# Nanobody substitutions at the strands and loops of ribosomal protein bS16

The nanobody covered a patch of strands and adjoining loops on bS16, a protein of the bacterial small ribosomal subunit. The strands exposed methionine, isoleucine and leucine side chains among several lysines, while the loops carried both basic and acidic residues.

Target sequence: MAVKLRLKRMGKKKQPIYKVVAADARSPRDGKFIEAIGLYNPKTEPATIEIKESRAMYWLNVGAQPTVTVKNLLSGQGIILRRELLKKGLKEEEVAAKLEEWKKLTEANLAAKLKKKADKKKSKKALAKEKSQGATEA

Starting nanobody: EVQLVESGGGLVQPGRSLTLSCAASGFPFSTADVGWYRQAPGKQRELVAAIFDEFKFYADSVKGRFTISRDNAKNSIYLQMNSLRPEDTALYYCAAGDPDSDDGYEYWGQGTQVTVSS

Predicted complex (target, then binder):
Amino acid sequence: MAVKLRLKRMGKKKQPIYKVVAADARSPRDGKFIEAIGLYNPKTEPATIEIKESRAMYWLNVGAQPTVTVKNLLSGQGIILRRELLKKGLKEEEVAAKLEEWKKLTEANLAAKLKKKADKKKSKKALAKEKSQGATEA
Amino acid sequence: EVQLVESGGGLVQPGRSLTLSCAASGFPFSTADVGWYRQAPGKQRELVAAIFDEFKFYADSVKGRFTISRDNAKNSIYLQMNSLRPEDTALYYCAAGDPDSDDGYEYWGQGTQVTVSS
């Protein structure tokens, strides 16, 4: 009955590039889909995610059910938050402001995470150098 | 009869540019998924770039240097290759297929050779 938002592989099995598609939930996995709304490539670093926001919003608003993976992709793009804010009746200006706050926080958290990772790499390198210079068997 | 005919390959020096073209006929081109693959000697064929709908994909090894495009009026697919490197040396294939298929591309060209050497 419902439409699903799911991944559909477009490359060969060894090259897992995906369309993000709206498809009838009754359709077979290899059956036709209604619309491609995005691209997902998990093999790039960082992963490549491109989603038509307006089409994702449309399908969500008509009751389409995203799979867990697609929901996570949509959430990471701020689409779930935008939809919730609009449903609460916030005006576009207020929605944009809250999304900007969310985006800044998300970018700050990512930057802090990357800095911690870099600092650990420096500390690990320094520790390895100290061990190699001062190592003695007791 | 379905045909994909590549052209524009050749021998070039590192750092130079080439534009590959692919002329398509015999199938519904405007709705097809299209892409470029390459195969270097002794290696497996790899996807270089693809278009479906308005989305474009690039392999990490070519991202920022190569640009895929299509012209539905001319039934043509292009690959602009800038800043070419010796490791880009390969036989380049144009490919196309049904957007609903999970099995990859159905139609392939014969390939055009790109050789990057000083």
């Amino acid at each position: 009955m419902a439409v699903k938002l799911r991944l559909k592989r477009m490359g060969k099995k060894k090259q897992p590039i995906y369309k993000v598609v709206a498809a009838d939930a009754r359709s077979p996995r290899d059956g036709k889909f209604i619309e491609a709304i995005g691209l997902y490539n998990p093999k790039t670093e960082p992963a490549t995610i491109e989603i038509k926001e307006s089409r994702a919003m449309y399908w969500l608003n008509v009751g389409a059910q995203p799979t867990v993976t697609v929901k996570n992709l949509l959430s990471g793009q701020g689409i779930i938050l935008r939809r919730e804010l609009l449903k609460k009746g916030l005006k576009e200006e207020e929605v944009a402001a809250k999304l900007e706050e969310w985006k800044k926080l998300t970018e700050a958290n990512l930057a802090a995470k990357l800095k911690k990772k870099a600092d650990k790499k420096k500390s690990k390198k320094a520790l390895a150098k100290e061990k190699s210079q001062g190592a003695t068997e007791a | 009869e379905v045909q994909l005919v590549e052209s524009g390959g050749g021998l070039v020096q590192p750092g130079r540019s080439l534009t590959l073209s692919c002329a398509a006929s015999g199938f519904p081109f405007s709705t097809a998924d299209v892409g470029w693959y390459r195969q270097a000697p002794g290696k497996q064929r790899e996807l270089v770039a693809a278009i479906f709908d308005e989305f474009k994909f690039y392999a990490d090894s070519v991202k920022g240097r190569f640009t895929i495009s299509r012209d539905n009026a001319k039934n043509s697919i292009y690959l602009q290759m800038n800043s070419l490197r010796p490791e880009d040396t390969a036989l380049y294939y144009c490919a196309a297929g049904d957007p609903d298929s999970d099995d990859g591309y159905e139609y392939w060209g014969q390939g055009t050779q790109v050789t990057v050497s000083s």

Numbering is sequential along each chain and follows no antibody scheme. At the start, the binder's CDR2 lay across target residues Ala36 to Leu39 and reached Lys52, CDR1 faced Lys19, and CDR3 met the loop around Asp30. All structures and binding effects described here were predicted, and none was measured. Each mutant was made from, and compared with, the best design so far, called the incumbent.

## 1. F55D

Predicted affinity fell with F55D in CDR2. The binder's Phe55 had rested against target Ile37, Gly38 and Lys52, whereas the aspartate mutant could not be placed reliably on the target. A carboxylate might seem a good partner for that lysine, but it probably could not replace the ring's broad nonpolar surface. Phe55 stayed.

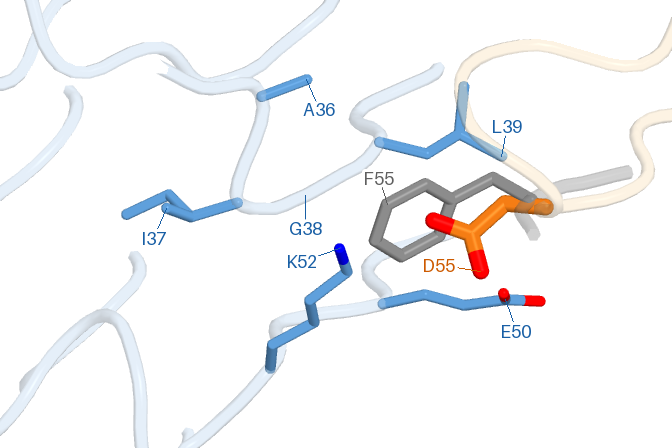
F55D laid onto the earlier pose, with the old side chain gray, the new one orange, and target Ala36 to Leu39, Glu50 and Lys52 blue. Only one of the repeated predictions is pictured each time, with dashes for its possible hydrogen bonds; the text goes by what most predictions agree on, which may be fewer bonds.

## 2. E54D

The CDR2 substitution E54D was predicted to improve binding, and this mutant became the incumbent. Both the old glutamate and the new aspartate lay against target Lys52 and formed a salt bridge with it. The contacts therefore did not explain the gain, although a shorter side chain may give up less freedom in forming the same ion pair.

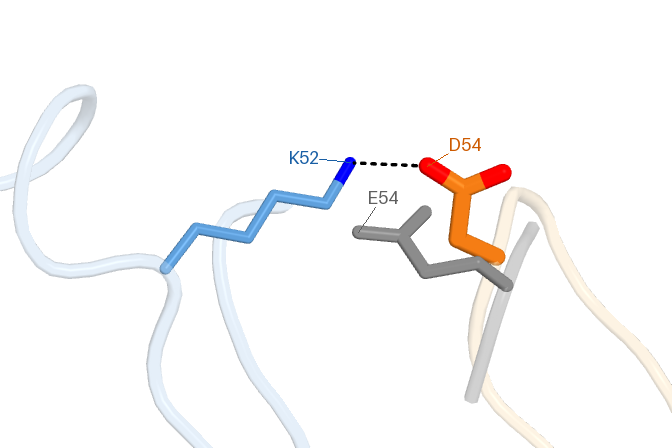
E54D beside target Lys52.

## 3. F55G

With F55G, predicted binding was greatly reduced, so the incumbent stood. Its Phe55 covered target Ile37, Gly38, Leu39, Glu50 and Lys52, while the mutant had no dependable binding geometry. Glycine removes the side chain and loosens the backbone, and either change could have unsettled CDR2.

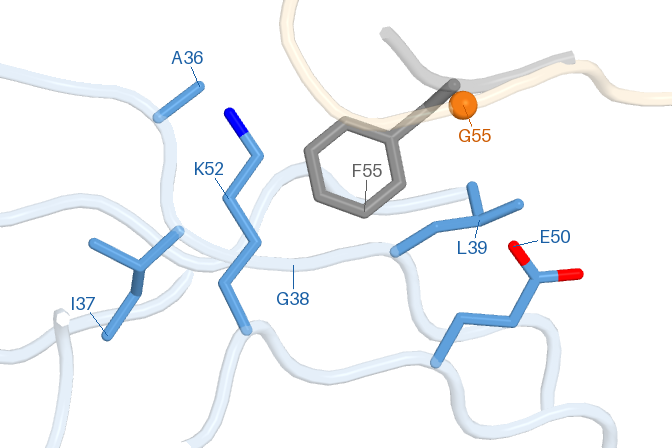
F55G superimposed on the earlier pose, with target Ala36 to Leu39, Glu50 and Lys52.

## 4. F55I

F55I was predicted to impair binding severely and was dropped. The ring had spanned the target from Ile37 across to Lys52, but isoleucine yielded no trustworthy arrangement of the complex. Hydrophobicity alone was apparently insufficient. Target Gly38, having no side chain, may offer a surface that a flat ring fits better than a branched chain.

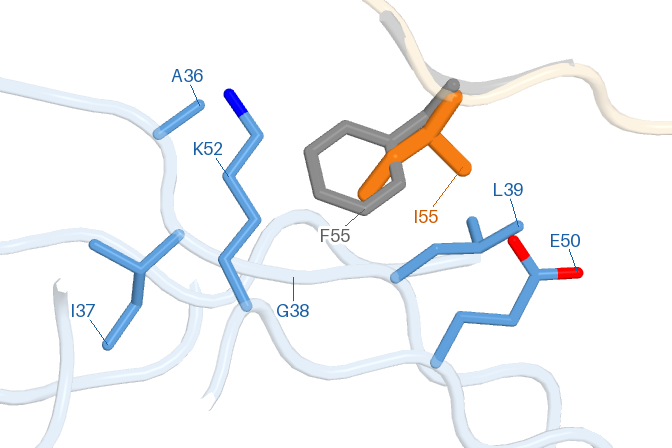
F55I laid onto the earlier pose, near target Ala36 to Leu39, Glu50 and Lys52.

## 5. F55R

Predicted affinity fell sharply with F55R, leaving the incumbent in place. Arginine has a flat tip and could in principle pair with target Glu50, one of the ring's neighbours, yet the mutant's position on the target remained uncertain. A flexible cation probably suited neither the nonpolar Ile37 and Leu39 nor the positive Lys52.

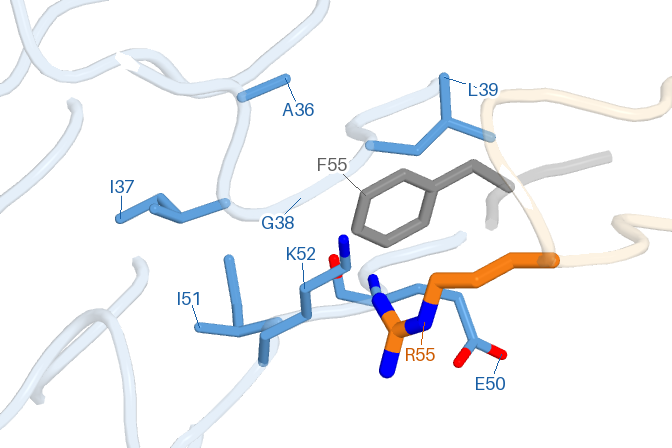
F55R with target Ala36 to Leu39 and Glu50 to Lys52.

## 6. D103K

Predicted binding was improved by D103K in CDR3, which was carried forward with E54D. Neither aspartate nor lysine touched the target consistently here. Elsewhere, binder Leu47 gained contact with target Ile17, and binder Asp60 formed a hydrogen bond to the backbone of target Glu45. Binder Asp54 lost its packing against target Lys52, and binder Asp102 its salt bridge to target Lys8. The charge reversal may have acted indirectly, by changing how the nanobody sat.

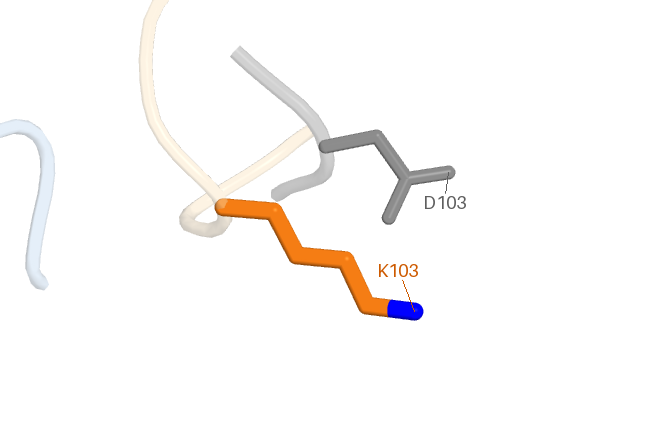
D103K, with no target residue close enough to be drawn.

## 7. V34L

V34L in CDR1 raised predicted affinity and joined the incumbent. Neither side chain had a lasting contact with the target, so the interface offered no explanation. The larger leucine might have filled space within the nanobody and steadied the loop carrying its neighbour Asp33.

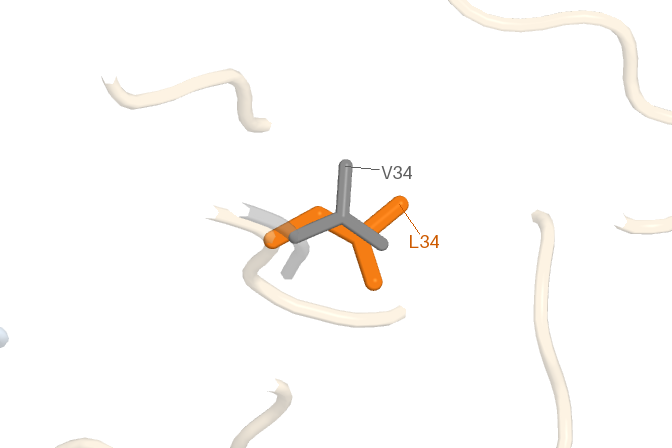
V34L, with no target residue within drawing range.

## 8. S101Q

Predicted binding was essentially unchanged by S101Q in CDR3, and serine was retained. Serine had grazed target Lys8, Arg9 and Asp30, while glutamine brushed only Lys8 and Asp30. A close approach between the negative charges of binder Asp102 and target Asp30 also disappeared, without net benefit. Neither polar side chain seemed engaged enough to matter much.

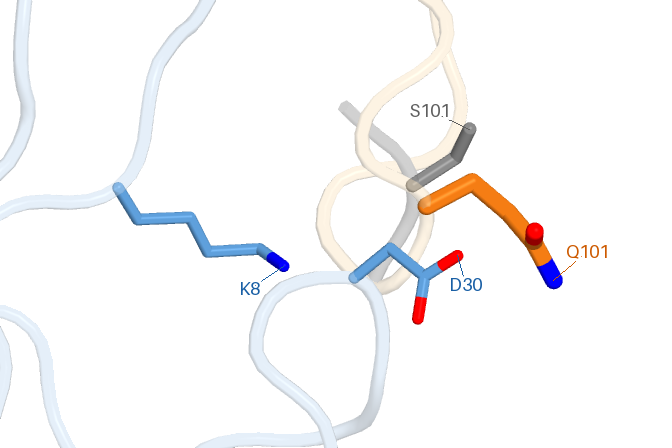
S101Q near target Lys8 and Asp30.

## 9. F55N

F55N caused a large fall in predicted affinity and was not kept. Phenylalanine had covered target Ala36 to Leu39, Glu50 and Lys52, whereas asparagine offered only a hydrogen bond to Lys52.

The nanobody shifted, gaining contacts with target Gln15, Lys8 and Met10. However, binder Asp53 lost its salt bridge to target Lys52, and binder Phe57 left target Ile17 and Asn41. The scattered gains apparently could not compensate for a disrupted CDR2.

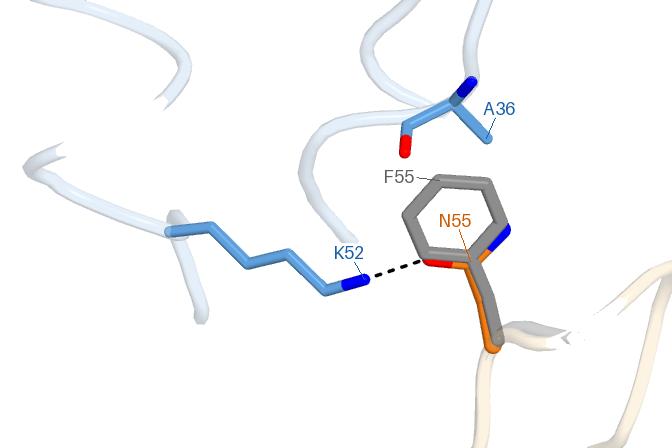
F55N with target Ala36 and Lys52, the old binder laid onto the new pose.

## 10. D33L

In CDR1, D33L was predicted to impair binding greatly, so Asp33 remained. The aspartate had touched target Met10 and formed a salt bridge with target Lys19. With leucine, no reliable placement emerged. Although leucine could suit a methionine neighbour, it cannot balance a lysine's charge, which suggested that the ion pair was important.

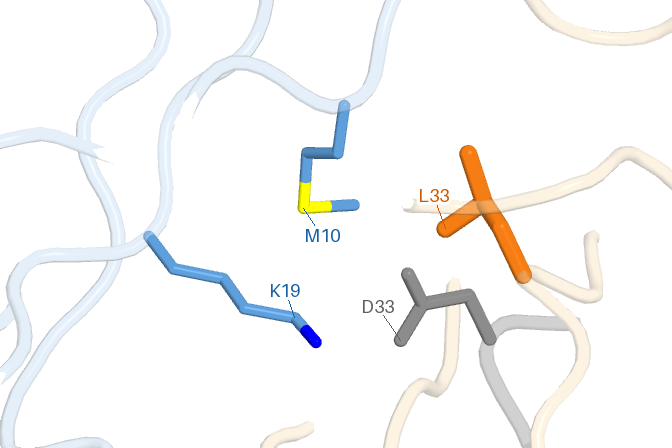
D33L beside target Met10 and Lys19.

## 11. F57L

F57L in CDR2 left predicted affinity about level, and the incumbent held. The ring had reached target Ile17, Leu39, Asn41, Thr44 and Thr48, of which leucine kept the hydrophobic Ile17 and Leu39. Binder Lys63 gained a hydrogen bond to target Thr48, while binder Asp102 lost a backbone hydrogen bond with target Arg9. Covering the nonpolar part of this patch may have been sufficient.

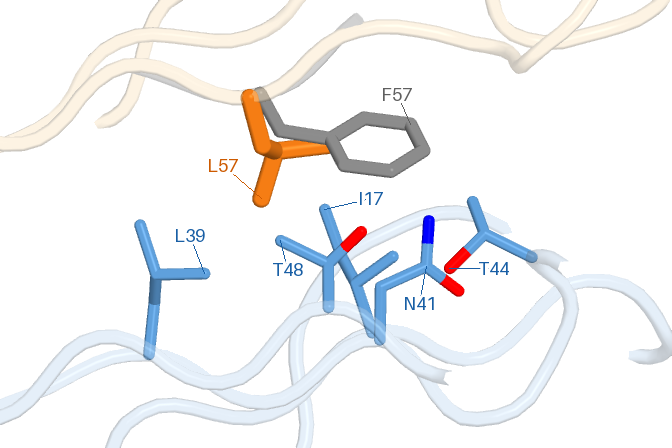
F57L with target Ile17, Leu39, Asn41, Thr44 and Thr48.

## 12. P99Q

Predicted affinity rose with P99Q in CDR3, making this mutant the incumbent. Glutamine preserved proline's backbone hydrogen bond to target Lys19 and also lay against target Phe33. In the binder's framework, Tyr37 now met target Lys12 and hydrogen-bonded to its backbone, while binder Asp102 reached target Arg29. Both the longer side chain and release from proline's backbone constraint could have allowed a closer fit.

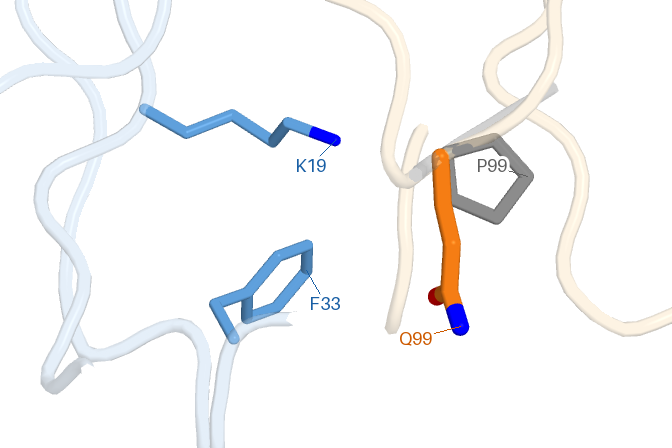
P99Q beside target Lys19 and Phe33.

## 13. F55K

Predicted binding was much reduced by F55K, which was discarded. In place of the ring's broad coverage from target Ala36 to Leu39, lysine formed a salt bridge with Glu35 and a hydrogen bond to the Ala36 backbone, while still touching Lys52.

The nanobody moved and found other contacts, but its Tyr37 and Arg45 lost their bonds to target Lys12 and Gln15, respectively. An attractive new ion pair thus seemed to come at the expense of the overall fit.

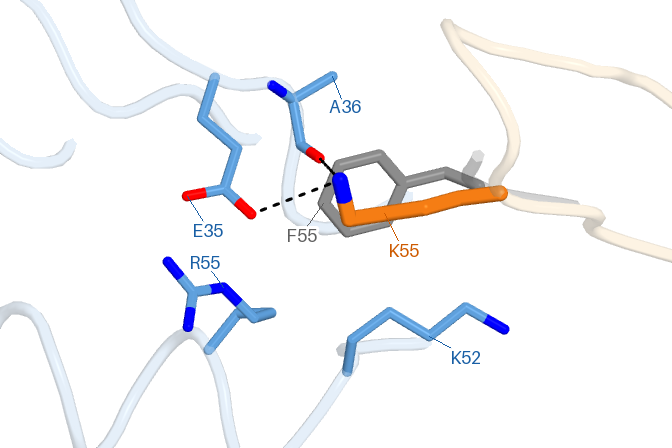
F55K with target Glu35, Ala36, Lys52 and Arg55, the old binder laid onto the new pose.

## 14. F57L

Made in the incumbent that now carried P99Q, F57L again left predicted binding about the same and was not adopted. Phenylalanine had contacted target Leu39, Asn41, Thr44 and Thr48, whereas leucine settled on Ile17 and Leu39. Binder Leu47 lost a backbone hydrogen bond with target Gln15. Leu39 was the shared partner of both side chains in both backgrounds, consistent with a mainly hydrophobic role for binder position 57.

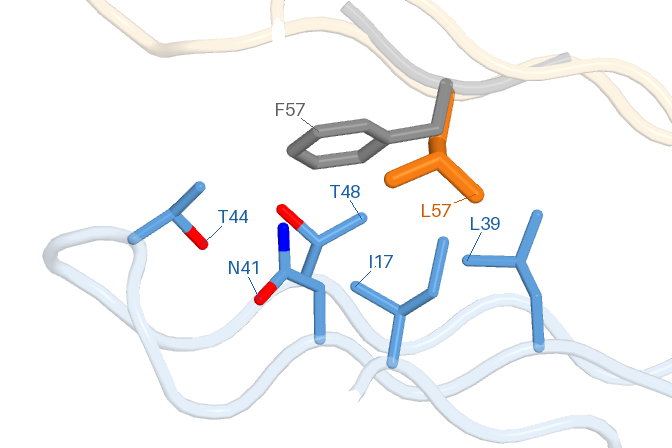
F57L among target Ile17, Leu39, Asn41, Thr44 and Thr48.

## 15. D102F

D102F in CDR3 was predicted to impair binding, and aspartate stayed. Asp102 had made a backbone hydrogen bond with target Arg9 and touched Arg29 and Asp30, despite sharing the latter's charge. Phenylalanine lay against Pro28, Asp30 and Gly31 instead.

Binder Gln99 traded its backbone hydrogen bond with target Lys19 for one with Lys8, and binder Tyr37 let go of target Lys12. These rearrangements probably cost more than removing the charge repulsion saved.

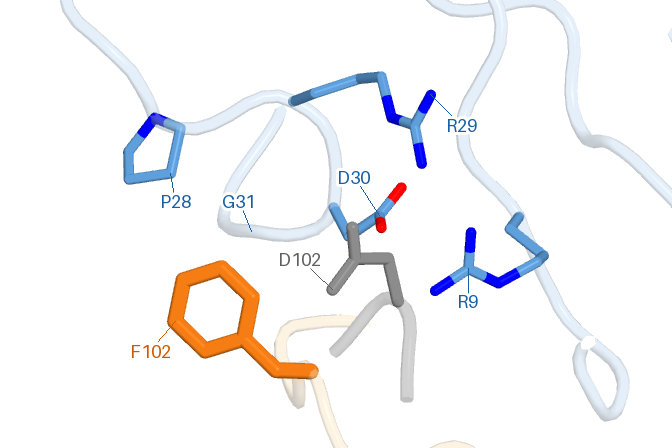
D102F with target Arg9 and Pro28 to Gly31.

## The resulting design

The best design was mutant 12, which combined V34L, E54D, P99Q and D103K. Its predicted binding was far better than that of the starting nanobody, and its interface was modelled with confidence.

Final sequence: EVQLVESGGGLVQPGRSLTLSCAASGFPFSTADLGWYRQAPGKQRELVAAIFDDFKFYADSVKGRFTISRDNAKNSIYLQMNSLRPEDTALYYCAAGDQDSDKGYEYWGQGTQVTVSS

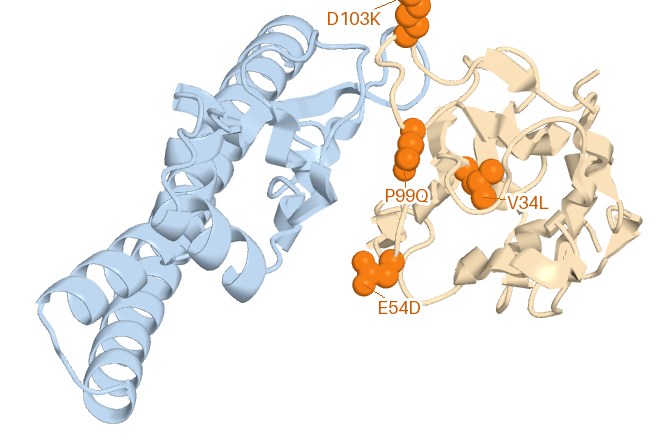
The whole final complex, with the target pale blue, the binder pale orange and the side chains that differ from the start as orange spheres.

## What bS16 wants from a binder

Above all, the predictions favored phenylalanine at binder position 55, over target Ala36 to Leu39, and aspartate at 33, paired with target Lys19. Binder Asp53 and Asp54 engaged target Lys52, with aspartate preferred to glutamate at 54. Binder position 57 accepted either phenylalanine or leucine against target Leu39. Binder Phe52 also covered the strands, although it was never varied.

In CDR3, the predictions favored glutamine at 99, reaching target Phe33, and aspartate over phenylalanine at 102. They also favored binder Leu34 and Lys103, whose effects were presumably indirect.

The substitutions to avoid, on these predictions, were small, branched, polar or charged replacements for the ring at binder position 55, and hydrophobic replacements such as leucine at 33 or phenylalanine at 102.